# A nanobody against a Ketobacter DUF4143 protein

A tryptophan sits on a strand of this target, a DUF4143 domain-containing protein from an unclassified Ketobacter, among hydrophobic side chains bordered by polar loops.

Target sequence, possibly one domain of the protein: MDQYEVGYVLETDSGFIAMETKLSATVRKSDFRGIERFARHVEQHFHSGILFYDGDHVLPFGEKLWAVPIACMWSGQ

Starting nanobody (VHH): QVQLVESGGGLVQAGDSLRLSCAASGLTGTILAMGWFRQAPGREREFVASIERSGTTRYGTDSVKGRFAISRDNAKNTMYLQMNSLKPEDTAVYYCAAAVRSRSGIPEDYWGQGTQVTVSS

The predicted pose of the binder on its target:
């Protein structure tokens, strides 16, 4: 039996934000597999999926899914 | 409340140009990136173009490269998609989206309502 694995989940008034971290500069759609499994589990309560990675660019990966540089986790405003 | 409002869609002839706008309001944080997606009837939503806070742009397919140009006006928090040499295949609802870093530091996804672009032969 496979288990759901996401690094972090934040519950907000708008729903759940699922977050993962990948220590690589390369991101593929398959890197969101855990986030997507979580999203199916919580259905309409899912807000956003964020993949933090060791790259420099903010990349959209479809509806509600973004890859974001790890450095952005501690940037001000 | 963060809102994205699209405008500029419409009915045009093949070969025409259109400029789409997406104005962001109600921001409580920093826009990390904005982008355009499109969805034609019976097809999956397709990535068109994106622009980051740094100004770096990306385009989704070879069919839009060289014809479409994404840009933004940071002072107005408005993103634009200049669409030139339009083809019937470009007919779709065009959606803007943004990743906005909230006051809590967590990026959040926002979408506009969509604007229809129809290109007739």
């Amino acid at each position: 039996m496979d288990q759901y694995e996401v690094g972090y989940v934040l519950e907000t008034d708008s729903g759940f934000i699922a977050m993962e971290t990948k220590l690589s500069a390369t991101v593929r759609k398959s890197d969101f597999r855990g986030i997507e499994r979580f999203a199916r589990h919580v259905e309409q309560h899912f807000h956003s999926g964020i993949l933090f990675y060791d790259g420099d660019h903010v990349l959209p990966f479809g509806e509600k899914l973004w890859a974001v540089p790890i450095a952005c986790m501690w940037s001000g405003q | 409340q963060v809102q994205l409002v699209e405008s500029g869609g419409g009915l045009v002839q093949a070969g025409d140009s259109l400029r789409l706008s997406c104005a962001a309001s109600g921001l409580t944080g920093t826009i990390l990136a904005m982008g355009w997606f499109r969805q034609a009837p019976g097809r999956e939503r397709e990535f068109v173009a994106s622009i980051e806070r740094s100004g770096t742009t990306r385009y989704g397919t070879d069919s839009v490269k060289g014809r479409f140009a994404i840009s933004r006006d940071n002072a107005k928090n408005t993103m634009y998609l200049q669409m030139n040499s339009l083809k019937p295949e470009d007919t779709a609802v065009y959606y803007c989206a943004a990743a906005v870093r909230s006051r809590s530091g967590i990026p959040e996804d926002y979408w506009g309502q969509g604007t229809q672009v129809t290109v007739s032969s």

All structures and binding effects here are computational predictions, with no laboratory measurement behind them. Numbering is sequential along each chain, rather than by an antibody scheme.

The tryptophan is the target's Trp66, which the nanobody's CDR3 loop and CDR1 loop both reach. Each variant is made from the template, the best design so far. Substituted residues always belong to the binder, and the partners they touch belong to the target.

## Glu52→Gly and Asp109→Tyr

Glu52 in CDR2 hydrogen-bonds to target His57 and the Val58 backbone. Asp109 in CDR3 bonds to Ser48, Lys64 and Trp66. The double mutant should bind far less avidly than the template. No reliable pose emerges, and either substitution could be responsible.

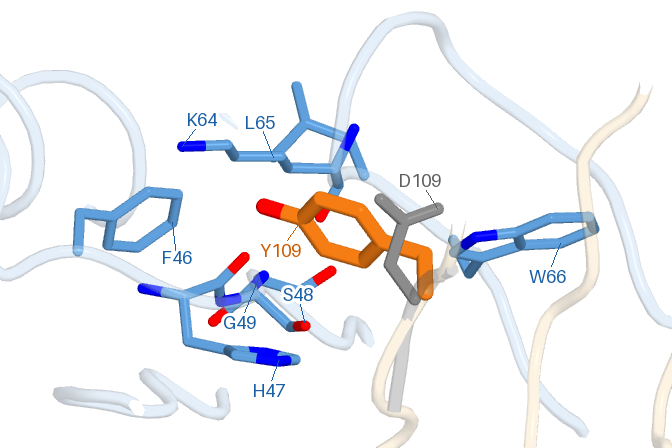
Asp109→Tyr, overlaid on the earlier pose near Ser48, Lys64 and Trp66, with the old side chain gray, the new orange and the target blue. The close-ups each come from a single predicted structure, whose polar contacts are dashed; the description keeps to bonds found in a majority of the models.

## Arg58→Pro and Arg101→Tyr

Arg58 in CDR2 rests on target His57 and Leu59, while Arg101 in CDR3 bonds to the backbone of Cys72, Met73 and Ser75. Relative to the template, the pair is predicted to disfavor complex formation strongly. Placement becomes uncertain. Proline may distort CDR2, and tyrosine cannot reproduce arginine's spread of hydrogen bonds.

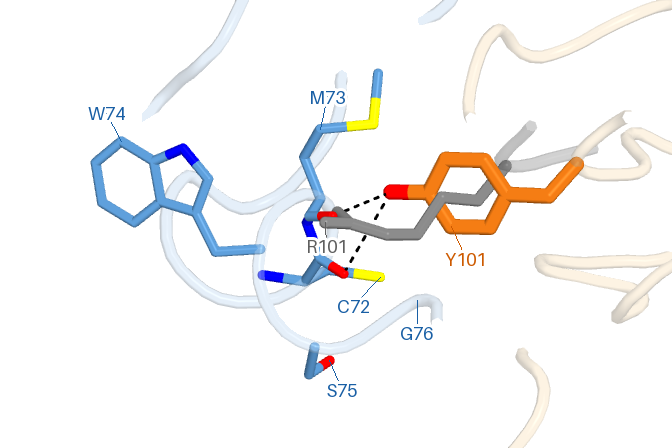
Arg101→Tyr beside target Cys72, Met73 and Ser75.

## Thr56→Tyr

Thr56 in CDR2 only grazes target His57. Predicted affinity is roughly maintained, so the template stays. The ring packs against His57, but binder Arg58 loses that contact and Asp109 its bond to Ser48, perhaps cancelling the gain.

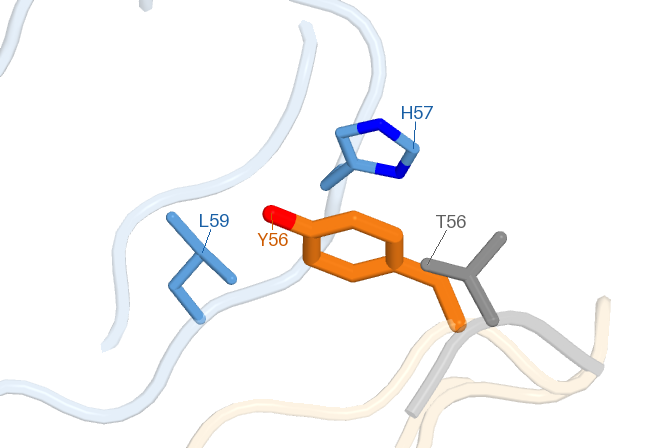
Thr56→Tyr near target His57 and Leu59.

## Ser50→Met and Ala98→Trp

Ser50 in CDR2 lies against target Pro60, and Ala98 in CDR3 brushes Trp66. This mutant should bind much less avidly than the template. It finds no dependable pose, possibly because the larger side chains crowd the interface.

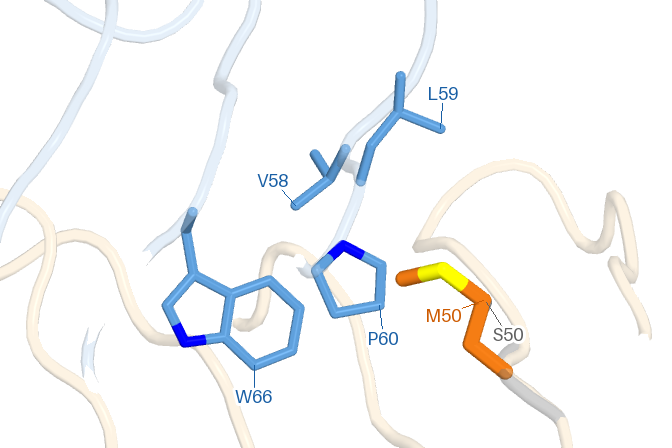
Ser50→Met, overlaid on the earlier pose near target Val58, Pro60 and Trp66.

## Leu32→Glu, Arg58→Ile and Gly105→Ser

Leu32 in CDR1 touches target Val58, Arg58 touches His57 and Leu59, and Gly105 in CDR3 skims Cys72. The combination is computed to disfavor the complex heavily. No pose is trustworthy. A charge beside hydrophobic Val58 is one of several possible causes.

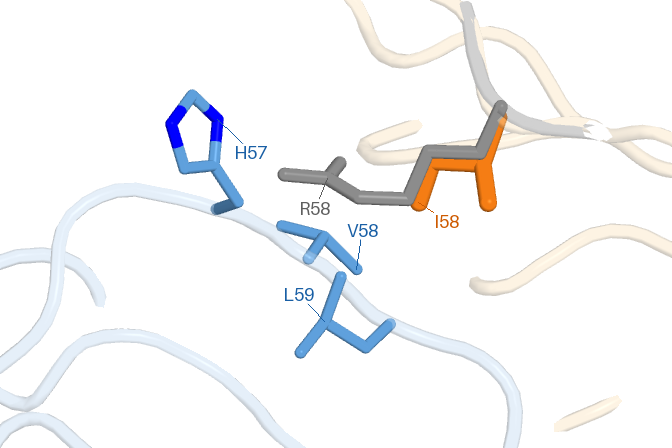
Arg58→Ile, overlaid on the earlier pose near target His57, Val58 and Leu59.

## Pro107→Val

Pro107 in CDR3 sits on target Ile50, Phe52 and Val68. Predicted affinity improves, and this variant becomes the template. Valine keeps the same partners, while binder Ile106 and Asp109 lose some of theirs. The contacts do not explain the gain, though valine may fit this hydrophobic patch better or free the loop.

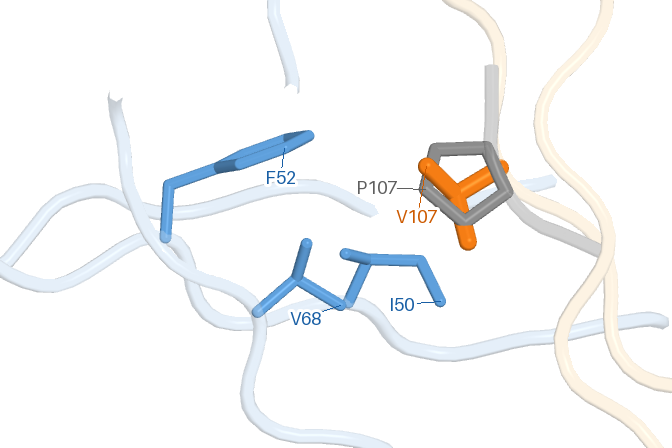
Pro107→Val against target Ile50, Phe52 and Val68.

## Asp109→Tyr

Asp109 now bonds to target Ser48 and Trp66 and leans on Lys64. The mutant should bind far less avidly than the template. No credible pose remains, suggesting that this CDR3, with its present neighbors, accommodates the bulky ring poorly.

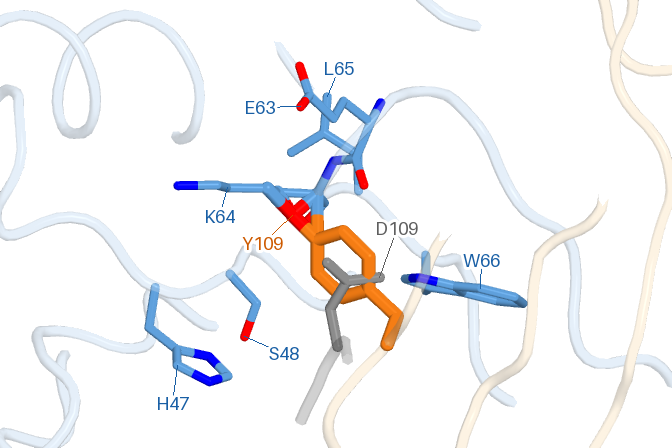
Asp109→Tyr near target Ser48, Lys64 and Trp66.

## Thr56→Tyr and Ala99→Leu

Thr56 grazes target His57, and Ala99 in CDR3 contacts Trp66. The pair is predicted to favor complex formation, and both substitutions carry forward. Tyrosine packs on His57 and leucine on Trp66. Binder Phe37 also reaches Trp66, while CDR1 loses some contacts. Since Thr56→Tyr alone was neutral earlier, leucine's larger hydrophobic surface is the likelier contributor.

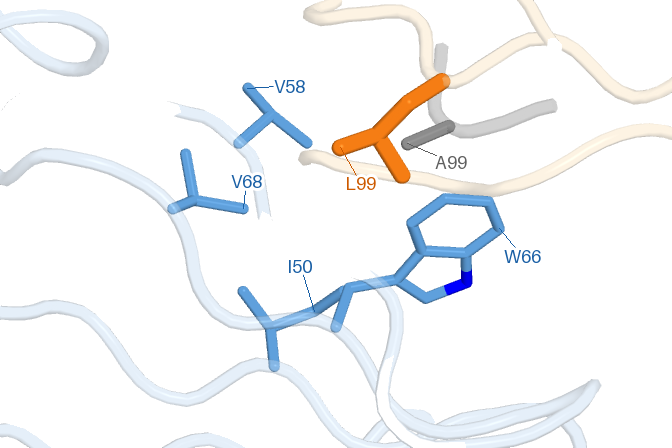
Ala99→Leu among target Ile50, Val58, Trp66 and Val68.

## Thr30→Leu and Tyr56→Thr

Thr30 in CDR1 has no steady partner in this template, and Tyr56 packs on target His57. Modelled affinity improves, making this the new template. Leu30 merely brushes Ser75 and threonine still contacts His57, so the contacts offer little explanation.

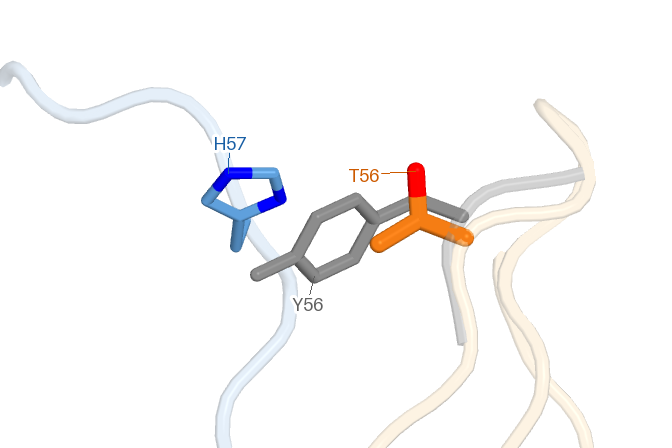
Tyr56→Thr beside target His57.

## Arg53→Tyr, Val107→Phe and Asp109→Gln

Arg53 in CDR2 has no steady partner. Val107 touches target Ile50, Phe52 and Met73, and Asp109 now bonds to His47, Ser48 and Trp66. This mutant should bind less avidly than the template. Tyr53 stays free, and Phe107 adds Val68 and Cys72. Gln109 reaches the Glu63 backbone but gives up Ser48 and the side-chain bond to His47. The lost polar contacts may outweigh the extra packing.

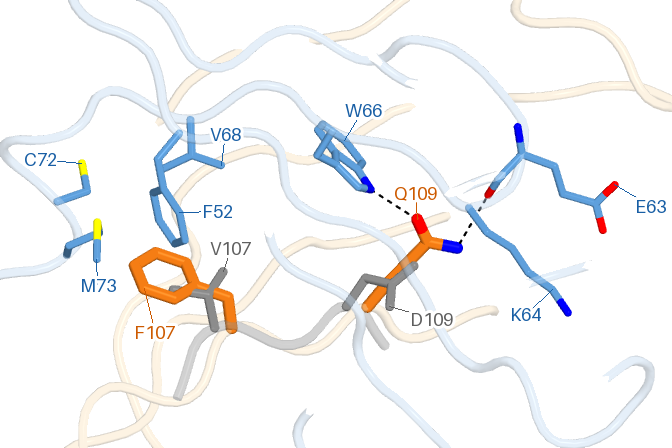
Val107→Phe and Asp109→Gln with target Phe52, Glu63, Trp66 and Met73.

## Arg101→Gly and Glu108→Lys

Arg101 bonds to the backbone of target Cys72 and Ser75, and Glu108 in CDR3 bonds to Ser14 and His47. The pair is predicted to disfavor the complex. Glycine makes no lasting contact, while lysine keeps Ser14 and gains Thr12 but leaves His47. Losing either anchor could account for the decline.

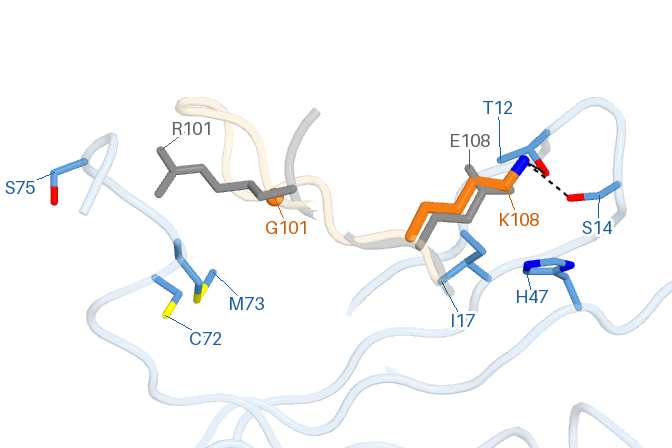
Glu108→Lys and Arg101→Gly with target Ser14, His47, Cys72 and Ser75.

## Leu32→Phe and Asp109→Leu

Leu32 now rests on target Cys72, and Asp109 bonds to His47, Ser48 and Trp66. Computed affinity worsens. Phenylalanine adds Val68, and Leu109 packs on Ser48 and Trp66, but its side chain cannot hydrogen-bond. Binder Glu108 also loses its bonds, so a depleted polar network is a plausible cause.

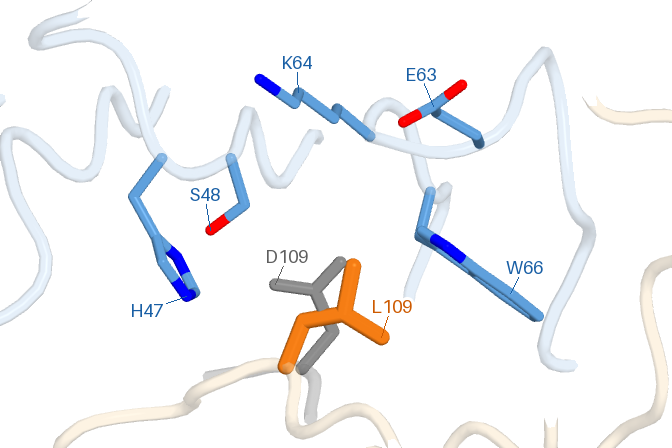
Asp109→Leu near target His47, Ser48 and Trp66.

## Arg53→His, Thr56→Tyr and Arg101→Gln

Arg53 is unengaged, Thr56 touches target His57, and Arg101 holds the Cys72 and Ser75 backbone. The mutant should bind less avidly than the template. His53 stays free and Tyr56 keeps His57, but Gln101 retains only Cys72. Arginine's longer, charged side chain probably suits the backbone carbonyls at this helix end better.

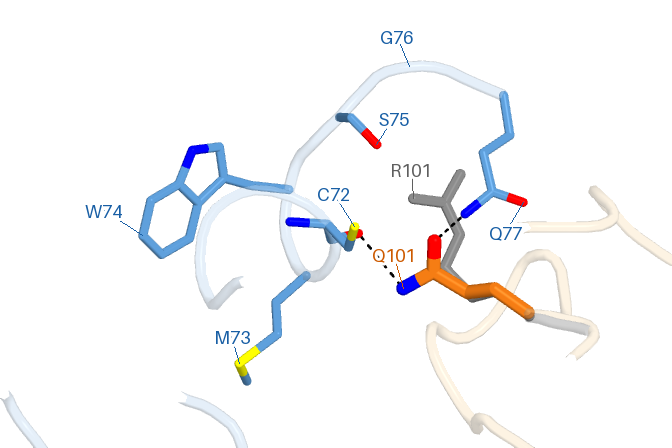
Arg101→Gln beside target Cys72, Met73 and Ser75.

## Glu52→Tyr, Leu99→Lys and Asp109→Gln

Glu52 bonds to target His57 and Val58, Leu99 covers Trp66, and Asp109 bonds to His47, Ser48 and Trp66. Together the substitutions are predicted to disfavor the complex sharply. The pose is unresolved. Gln109 kept a pose earlier, so suspicion falls on losing Glu52 or burying lysine's charge.

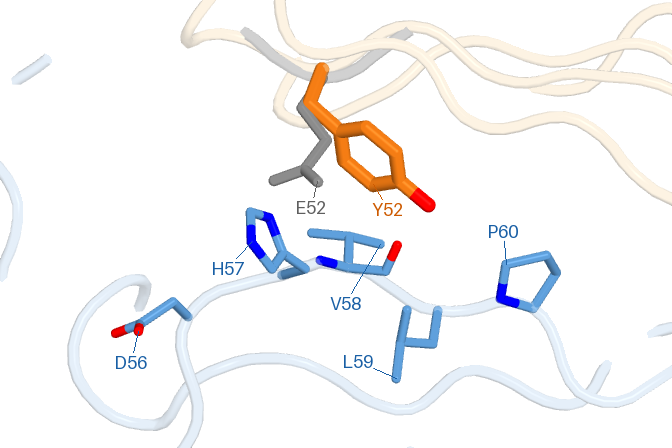
Glu52→Tyr, overlaid on the earlier pose near target His57 and Val58.

## Thr56→Tyr, Glu108→Phe and Asp109→Tyr

Thr56 touches target His57, Glu108 bonds to Ser14 and His47 and rests on Ile17, and Asp109 bonds to His47, Ser48 and Trp66. Predicted affinity improves, and all three substitutions enter the template. Tyr56 packs on His57 and Phe108 on Ile17. Tyr109 lies against Ser48 and Trp66, bonding to Trp66 and the Glu63 backbone.

Tyrosine at 109 fared badly before, so context evidently matters. Phe108 or the substitutions adopted since then may let the ring settle.

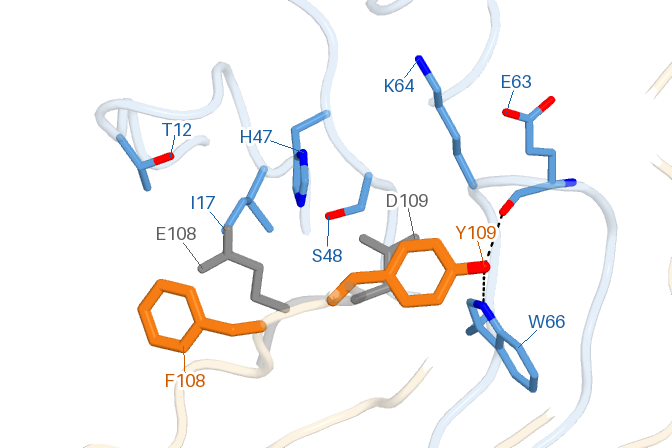
Asp109→Tyr and Glu108→Phe with target Ile17, Ser48, Glu63 and Trp66.

## Arg53→Tyr and Tyr109→Gln

Arg53 skims target Gly76, while Tyr109 packs on Ser48 and Trp66 and bonds to His47, Glu63 and Trp66. The mutant should bind less avidly than the template. Tyr53 finds no partner. Glutamine preserves the hydrogen bonds but loses Ser48, hinting that the ring's bulk contributes.

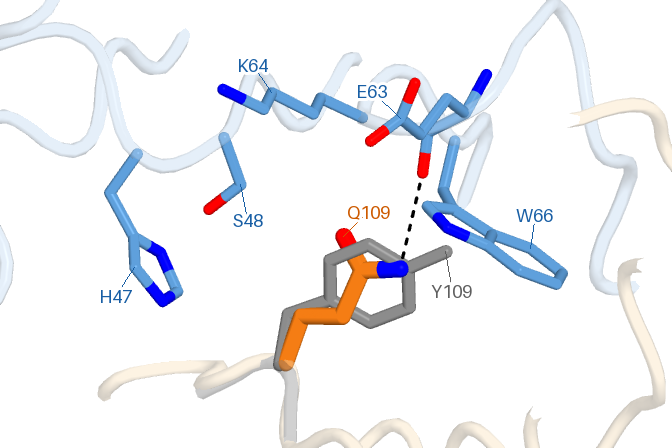
Tyr109→Gln near target Ser48, Glu63 and Trp66.

## Tyr109→Asn

Tyr109 spans target His47, Ser48, Glu63 and Trp66. Asparagine is predicted to disfavor complex formation. It keeps the bonds to His47 and Trp66 but loses the packing and the bond to Glu63. This isolated substitution suggests that tyrosine's reach and surface matter in this template.

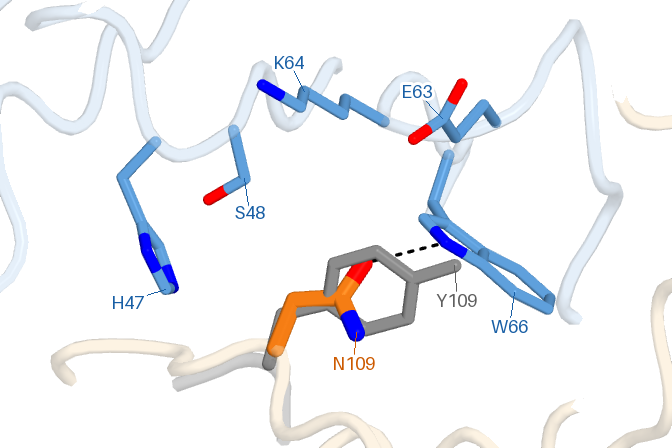
Tyr109→Asn near target His47, Ser48, Glu63 and Trp66.

## Ser50→Leu, Arg58→Met and Gly105→Ala

Ser50 brushes target Trp66, Arg58 lies along Leu59 and Pro60, and Gly105 skims Phe52 and Met73. Modelled affinity worsens. Leucine gains Val58 and alanine's backbone bonds to Tyr8, but methionine loses Pro60. With contacts mostly gained, the cause is unclear.

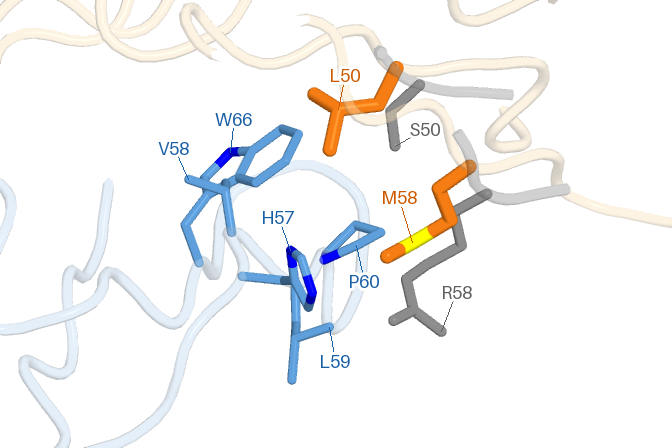
Arg58→Met and Ser50→Leu along target Val58, Leu59 and Pro60.

## Ser50→Ile, Tyr56→Ser and Arg58→Ile

Ser50 brushes target Trp66, Tyr56 packs on His57, and Arg58 covers Leu59 and Pro60. This mutant should bind far less avidly than the template. Ile50 reaches Val58 and Trp66, but Ser56 and Ile58 only graze the target. The shorter side chains probably loosen CDR2's hold.

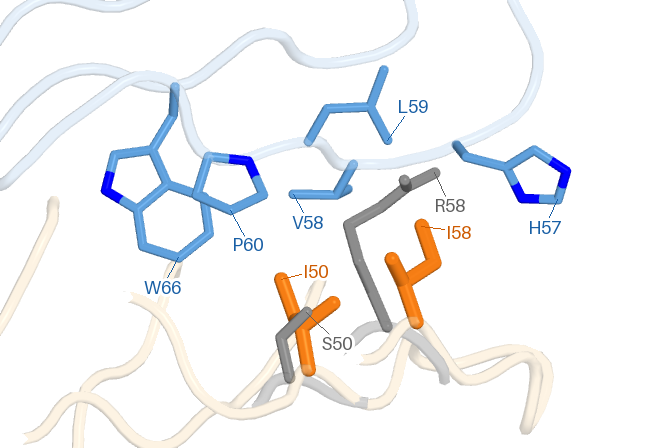
Arg58→Ile and Ser50→Ile near target Val58, Leu59, Pro60 and Trp66.

## The resulting design

The best design carries Thr30→Leu, Thr56→Tyr, Ala99→Leu, Pro107→Val, Glu108→Phe and Asp109→Tyr. It is predicted to bind far better than the start, with a confidently modelled interface.

Final sequence: QVQLVESGGGLVQAGDSLRLSCAASGLTGLILAMGWFRQAPGREREFVASIERSGYTRYGTDSVKGRFAISRDNAKNTMYLQMNSLKPEDTAVYYCAALVRSRSGIVFYYWGQGTQVTVSS

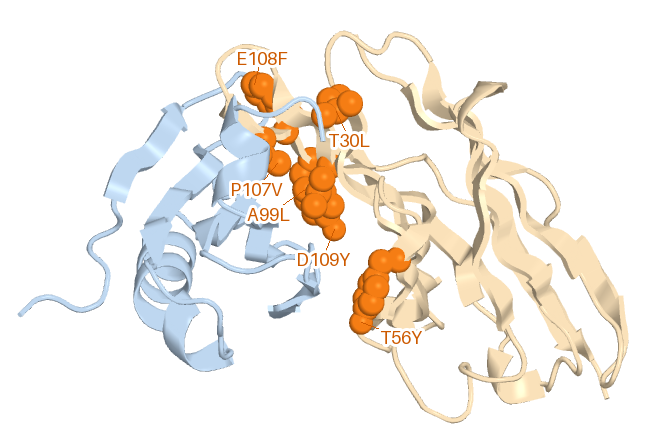
The whole final complex, with the target pale blue, the binder pale orange and the substituted side chains as orange spheres.

## What this target wants

The predictions favor hydrophobic cover around target Trp66, supplied by binder Leu99, framework Phe37 and Tyr109. They also favor a compact valine at 107 against target Ile50 and Phe52. Position 109 does best with a side chain that both packs and hydrogen-bonds, although tyrosine succeeds only in the later background, alongside Phe108 on target Ile17.

At the edges, the predictions favor keeping binder Glu52 on target His57 and Val58, Arg58 along Leu59 and Pro60, and Arg101 on the Cys72 and Ser75 backbone. Binder position 56 accepts threonine or tyrosine.

Variants that replace those edge anchors, enlarge Ser50, or put a charge at 32 or 99 all have lower predicted affinity. Each includes other substitutions, so these are cautions rather than isolated effects.